Client: The target is the putative sorbose reductase-like protein SOU2, from leotiomyceta.

Its sequence is: MTTDVDSVFYCARAAGLHWRRQKLEQTTIDGKKLEPAFRQGSFVATASMSGSIVNVPQQQAAYNAAKAGVIHLCKSLAVEFVGFARVNTVSPGYIATEISSFAPSETKDVWRKKTPMGREGECHELKGAFLYLASDAASYTTGADLIVDGGLSNMVFNVE

The starting minibinder is: GEEVEVVVFRFSPDDDAAAPFPSADLDVRDIVIVFDDGGADSKDARKFAKDLLKAAEKEKLDNFFVIVIPDGDDDDDVTLYLAVPKR

Computed backbone of the complex, before any changes:
Amino acid sequence: MTTDVDSVFYCARAAGLHWRRQKLEQTTIDGKKLEPAFRQGSFVATASMSGSIVNVPQQQAAYNAAKAGVIHLCKSLAVEFVGFARVNTVSPGYIATEISSFAPSETKDVWRKKTPMGREGECHELKGAFLYLASDAASYTTGADLIVDGGLSNMVFNVE
Amino acid sequence: GEEVEVVVFRFSPDDDAAAPFPSADLDVRDIVIVFDDGGADSKDARKFAKDLLKAAEKEKLDNFFVIVIPDGDDDDDVTLYLAVPKR
């Protein structure tokens, strides 16, 4: 089952209502004074490079469409949330996980060949992208999709 | 802060529910959503969420949530796992 775009939307809408109240009223949900004062929220969702490119030979059209939906939804929300929050996505490429360790070696060889950096990413290599987008270092960044994929989405090549 | 607290709540998106987040202790400034694409990957997603919160604390990012959305069997309700730093 693919990740549901609706779940991202429901979470973003709930956060947006919460942040809008905090911005306008400077109150907690219980109506008390918010300390410290609210300045701006940051919403960061995980998408995939597969939302921007069609990876082969896998047949995963529904997954790809869902991830493209997350990216575009967040771009729309970035405009709607101007004034109280920023909205961005992180789009990982092939990341080494416990599950990917069971993939056939031939499959992993294809991933490495298609990736300009010649390897899968490690989970810890994604943390910086999330931290940047979440923090005030990204104060002028909204509606962005930050692809972290070792260069894969920028390659066009024939594979034999 | 040294520990991450995981808060679990459920909500139905079809209701007139406009505030799926619990209590006023959630003074949200930053939200990071990590999707769990499958049951086998749920442990990896929660581990990543905890590690991300620890890294955010090291960078002095307060009021930081990580939401894990499990690949659920239940189409009517959404179950959320909120990883929040302790104050």

Consultant: All structures and binding effects here come from computation, not measurement.

Client: Is binding predicted to survive L to R at binder position 26 intact?

Consultant: Yes, the prediction is about the same. Neither this loop mutant nor the starting design has a reliable placement on the target, so there are no contacts to compare. We keep leucine.

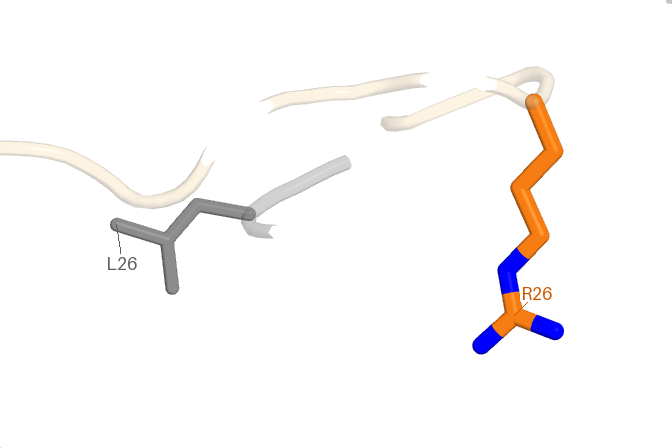
L to R at position 26, with the old side chain gray and the new one orange; target residues would be blue, but none is near enough to draw. Each close-up shows one of several predicted models, with close polar atoms joined by dashes; the discussion ignores those that don't recur across predictions.

Client: Rate D to G at position 30 as positive, negative, or null for predicted affinity.

Consultant: Positive, most likely. The binder now has a credible pose, with G30, in its second strand, just brushing the target's S42. So light a touch explains little, but removing a charged side chain may let the strand approach the target. This mutant becomes the parent sequence.

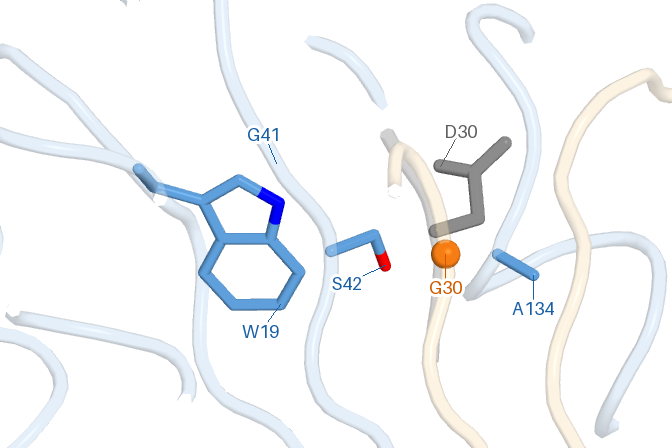
D to G at position 30, with target residues W19, G41, S42 and A134.

Client: Is the mutant with I to L at position 33 predicted to improve on the parent sequence?

Consultant: No, it is roughly equal. I33, in the same strand, packs against the target's C11, F43 and A45 and forms backbone hydrogen bonds with V44 and T46. Leucine preserves all this and also reaches the target's V8. Either hydrophobic shape seems to fit, and isoleucine stays.

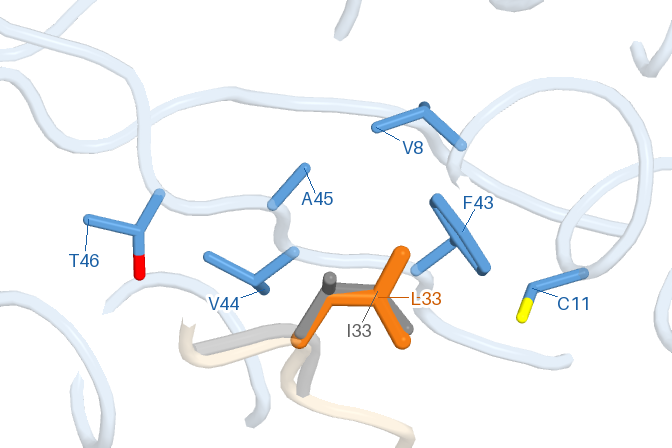
I to L at position 33, with target residues V8, C11, F43, V44, A45 and T46.

Client: Good or bad for binding: I to N at position 31?

Consultant: Bad, by the prediction. I31 rests against the target's W19 and F43 while its backbone pairs with S42 and V44, joining strand to strand. With asparagine, the pose becomes uncertain. A polar amide is probably a poor partner for those aromatic rings, and we keep isoleucine.

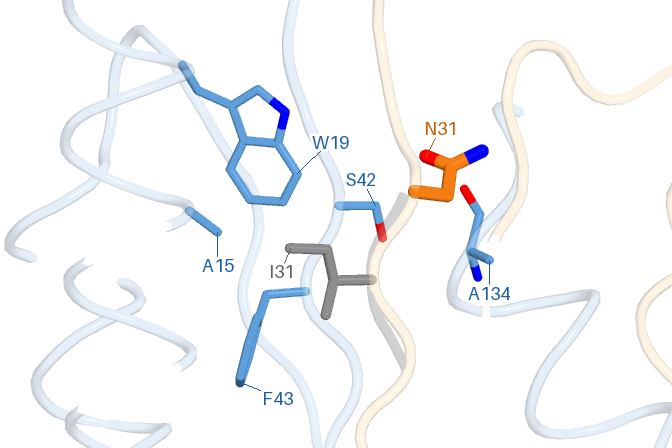
I to N at position 31, with target residues A15, W19, S42, F43 and A134.

Client: Does binding survive L to Y at position 52 intact?

Consultant: No, it is predicted to weaken. L52, on the binder's first helix, lies against the target's K127, F130 and L131. The tyrosine mutant has no dependable pose, perhaps because a large ring with a hydroxyl cannot fit where leucine does. The parent sequence stands.

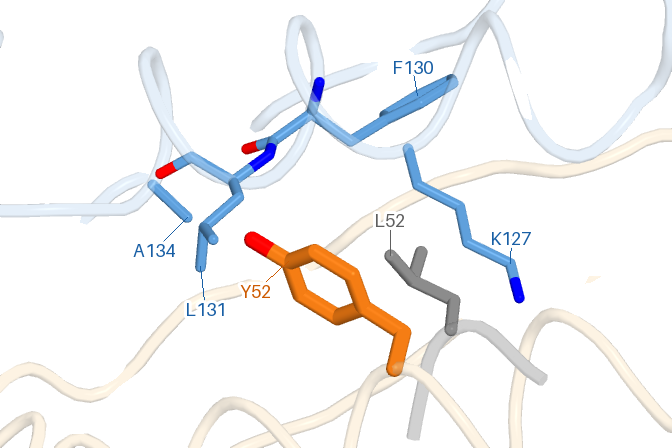
L to Y at position 52, with target residues K127, F130, L131 and A134.

Client: How would you rate D to R at position 14 for predicted affinity?

Consultant: Positive, most likely. D14 sits in a loop with no lasting hold on the target. Arginine packs against the target's Y10, plausibly helped by its long side chain, and hydrogen-bonds through its backbone to R13. The binder's P13, A17 and F21 also gain contacts with the target's C11, A14 and H18, respectively. We carry this replacement forward.

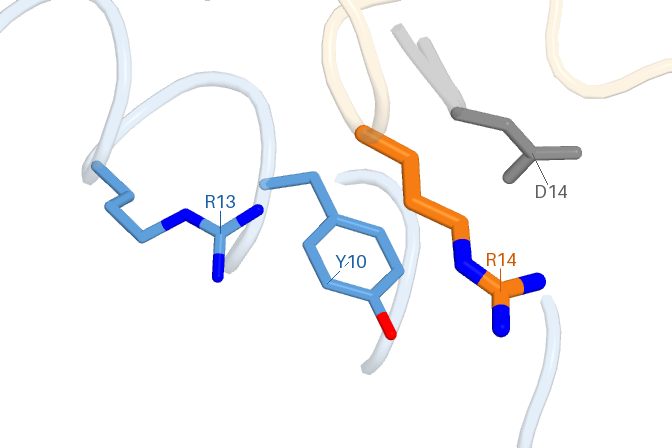
D to R at position 14, with target residues Y10 and R13.

Client: Would D to A at position 41 be a predicted improvement on the parent sequence?

Consultant: No, a step backward. The loop residue D41 has no stable target contact, whereas alanine touches the target's I99. Elsewhere, the binder's A55 gains the target's L131 while its A17 loses the target's A14. These contacts do not explain the decline, and aspartate stays.

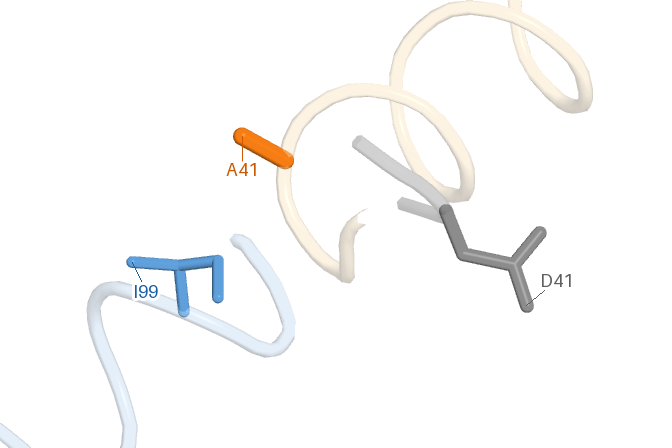
D to A at position 41, with target residue I99.

Client: Is V to Q at position 28 good or bad for binding?

Consultant: Good, with a large predicted gain. In this loop, valine packs against the target's H18 and W19, with backbone hydrogen bonds to W19 and Q22. Glutamine keeps the Q22 bond but packs against the target's L34 and F38 and hydrogen-bonds to the backbone of P36. Its length and polar tip appear to suit that target loop.

Other contacts change too: the binder's F11 gains the target's A14, P20 gains I29, and L26 bonds to H18, while its A17 loses A14 and R29 loses backbone pairing with S42. This is the new parent sequence.

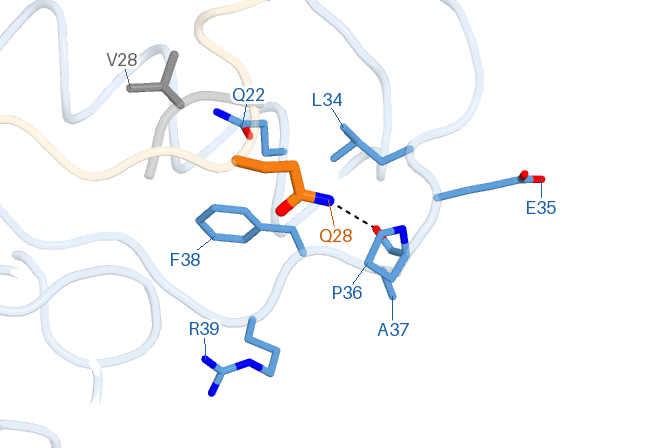
V to Q at position 28, with target residues Q22, L34, P36 and F38.

Client: Does binding come through I to V at position 31 intact?

Consultant: No, it weakens sharply in the prediction. Valine retains the strand pairing and the packing on the target's W19 and F43, but loses A15, which isoleucine reaches in this parent sequence. The binder's D27 also loses the target's Q22 and L34. Together with the asparagine mutant, this suggests the site needs both hydrophobicity and reach. We keep isoleucine.

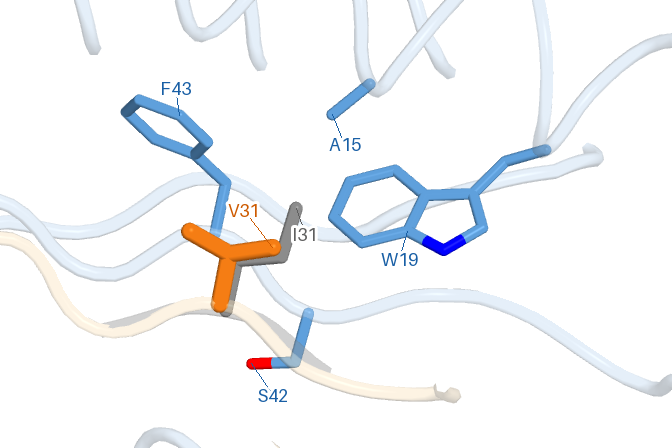
I to V at position 31, with target residues A15, W19, S42 and F43.

Client: Positive, negative, or null for predicted affinity: F to L at position 35?

Consultant: Strongly negative, most likely. F35, in the second strand, packs against the target's D4, V8 and T46, whereas leucine meets only S7. The pose shifts, and the binder's F11, P13 and P20 lose contacts, although others form. The broad ring probably helps seat the strand, so it stays.

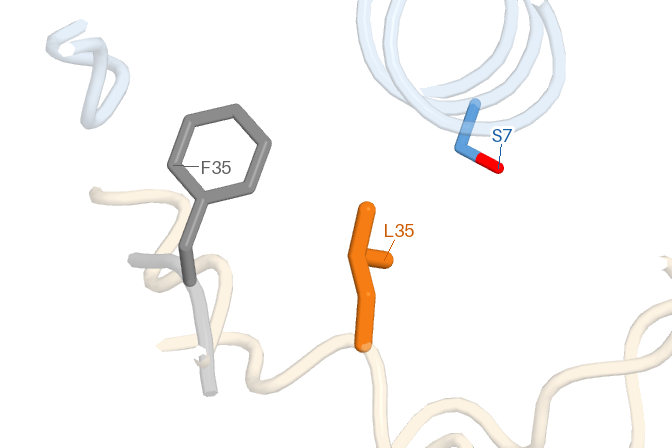
F to L at position 35, with target residue S7.

Client: Is D to V at position 36 expected to improve on the parent sequence?

Consultant: No, it is a long step backward. D36, in a loop, makes no consistent target contact, and valine merely grazes the target's T46. The binder shifts, with its P20 losing the target's I29 and its D27 losing Q22 and L34. Aspartate may support the loop's shape, and we retain it.

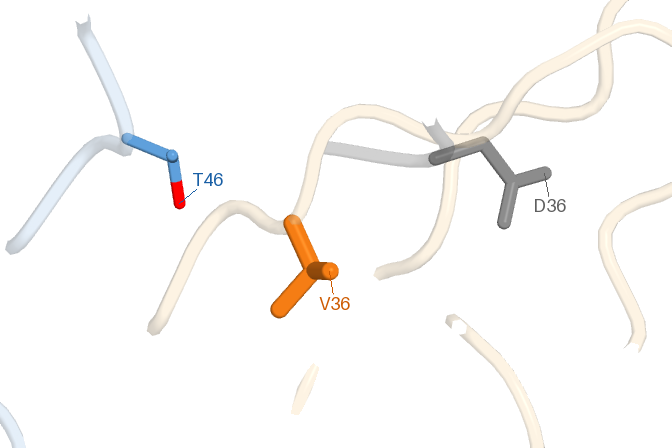
D to V at position 36, with target residue T46.

Client: Good or bad for binding: P to V at position 13?

Consultant: Bad, by a wide predicted margin. The binder's P13 packs against the target's Y10 and C11. Valine keeps only Y10, and the binder's F11 loses the target's A14. Proline's ring restricts the backbone, which may hold this loop against the target helix. The replacement is dropped.

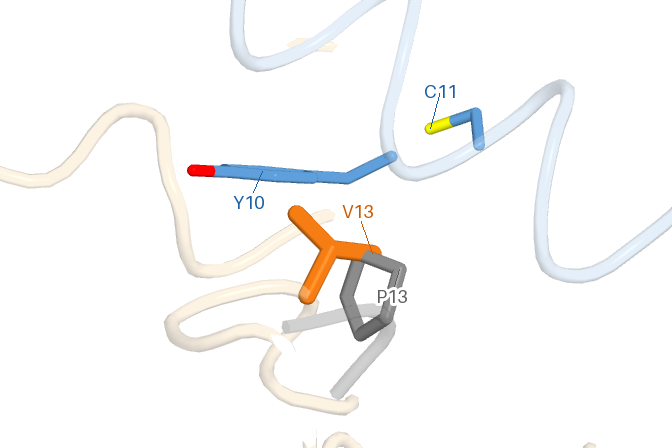
P to V at position 13, with target residues Y10 and C11.

Client: In the present parent sequence, does binding survive L to R at position 26 intact?

Consultant: No, it is predicted to weaken greatly. The backbone of L26 hydrogen-bonds to the target's H18. Arginine loses that bond and only skims the target's T28 and L34. The binder's P20 and D27 lose contacts with the target's I29, and its R29 ends up near the target's like-charged R39. This replacement was neutral in the starting design, perhaps because there was no settled interface to disturb. Leucine stays.

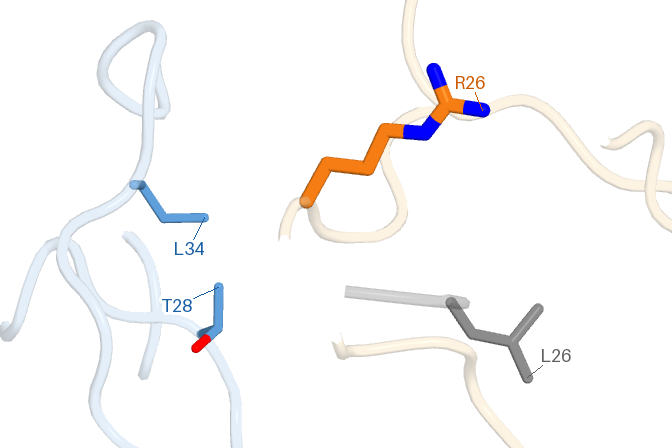
L to R at position 26, with target residues T28 and L34.

Client: Rate D to E at position 44 for predicted affinity.

Consultant: Very negative, most likely. D44, in the first helix, hydrogen-bonds to the backbone of the target's E98, despite their like charges. Glutamate keeps both the bond and the charge proximity, and adds packing on the target's T97 and E98. However, the binder's I31 loses the target's F43, P20 loses I29, and D27 loses Q22. The extra length may nudge the binder off those contacts, so we keep aspartate.

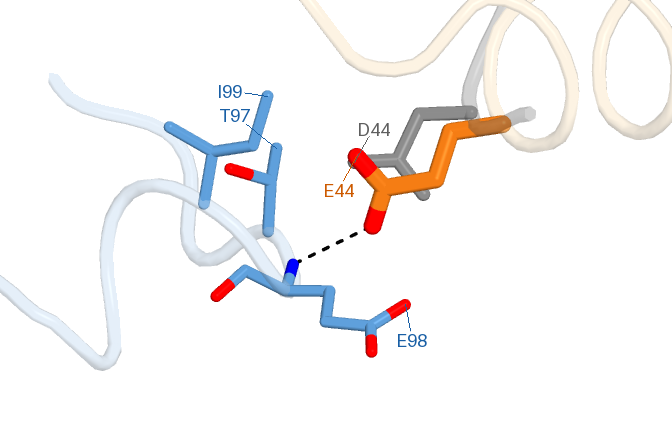
D to E at position 44, with target residues T97, E98 and I99.

Client: Is the mutant with A to P at position 40 a predicted improvement on the parent sequence?

Consultant: No, it falls far behind. Neither residue in this loop has a persistent target contact. Yet the binder's F11 loses the target's A14, Q28 loses F38, and P20 trades I29 for A14. Proline may bend the loop in a way that carries across the interface. Alanine stays.

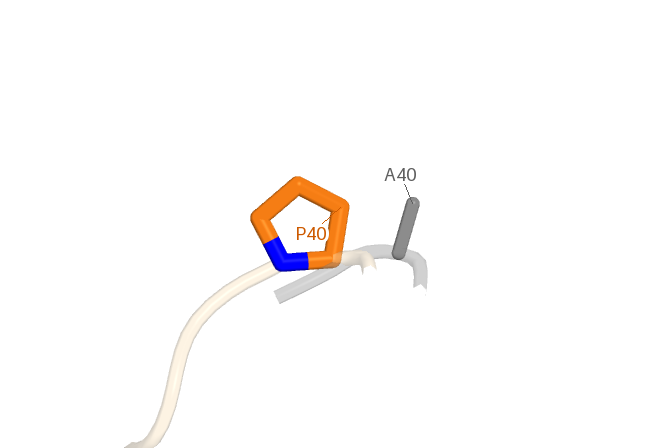
A to P at position 40, with no target residue near enough to draw.

Client: Which design is best overall?

Consultant: The one combining D to G at position 30, D to R at position 14 and V to Q at position 28. It has a confident modelled interface and is predicted to bind far better than the start.

Its sequence is: GEEVEVVVFRFSPRDDAAAPFPSADLDQRGIVIVFDDGGADSKDARKFAKDLLKAAEKEKLDNFFVIVIPDGDDDDDVTLYLAVPKR

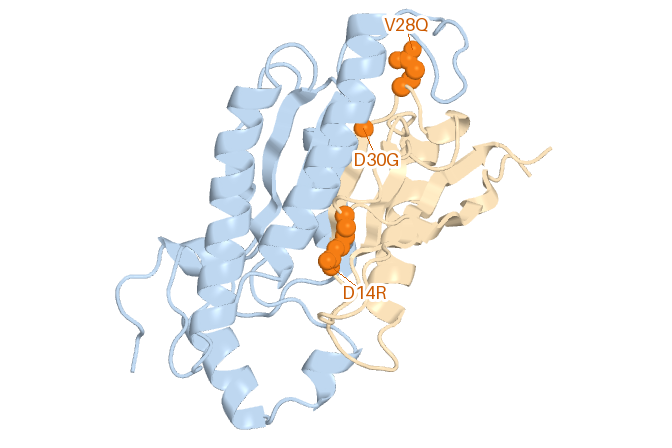
The whole final complex, with the target pale blue, the binder pale orange and side chains that differ from the start as orange spheres.

Client: What does this target want from a binder?

Consultant: The predictions favor a binder strand that pairs with the target's S42, V44 and T46, with glycine over aspartate at position 30, isoleucine at 31, isoleucine or leucine at 33 and phenylalanine at 35. On the binder's helix, F48 and L52 cover the patch around the target's F130, with leucine preferred to tyrosine at 52 and aspartate to glutamate at 44.

In the loops, they favor proline at 13 and arginine at 14 against the target's Y10, leucine at 26, and glutamine at 28 reaching the target's P36 and F38. The binder's D15 and D27 add modelled salt bridges to the target's R13 and R21, though neither was varied.

They disfavor polar or shorter side chains at 31, losing the ring at 35, and arginine at 26 once the pose is established. Even positions with no steady target contact matter: valine at 36, proline at 40 and alanine at 41 all lower predicted binding.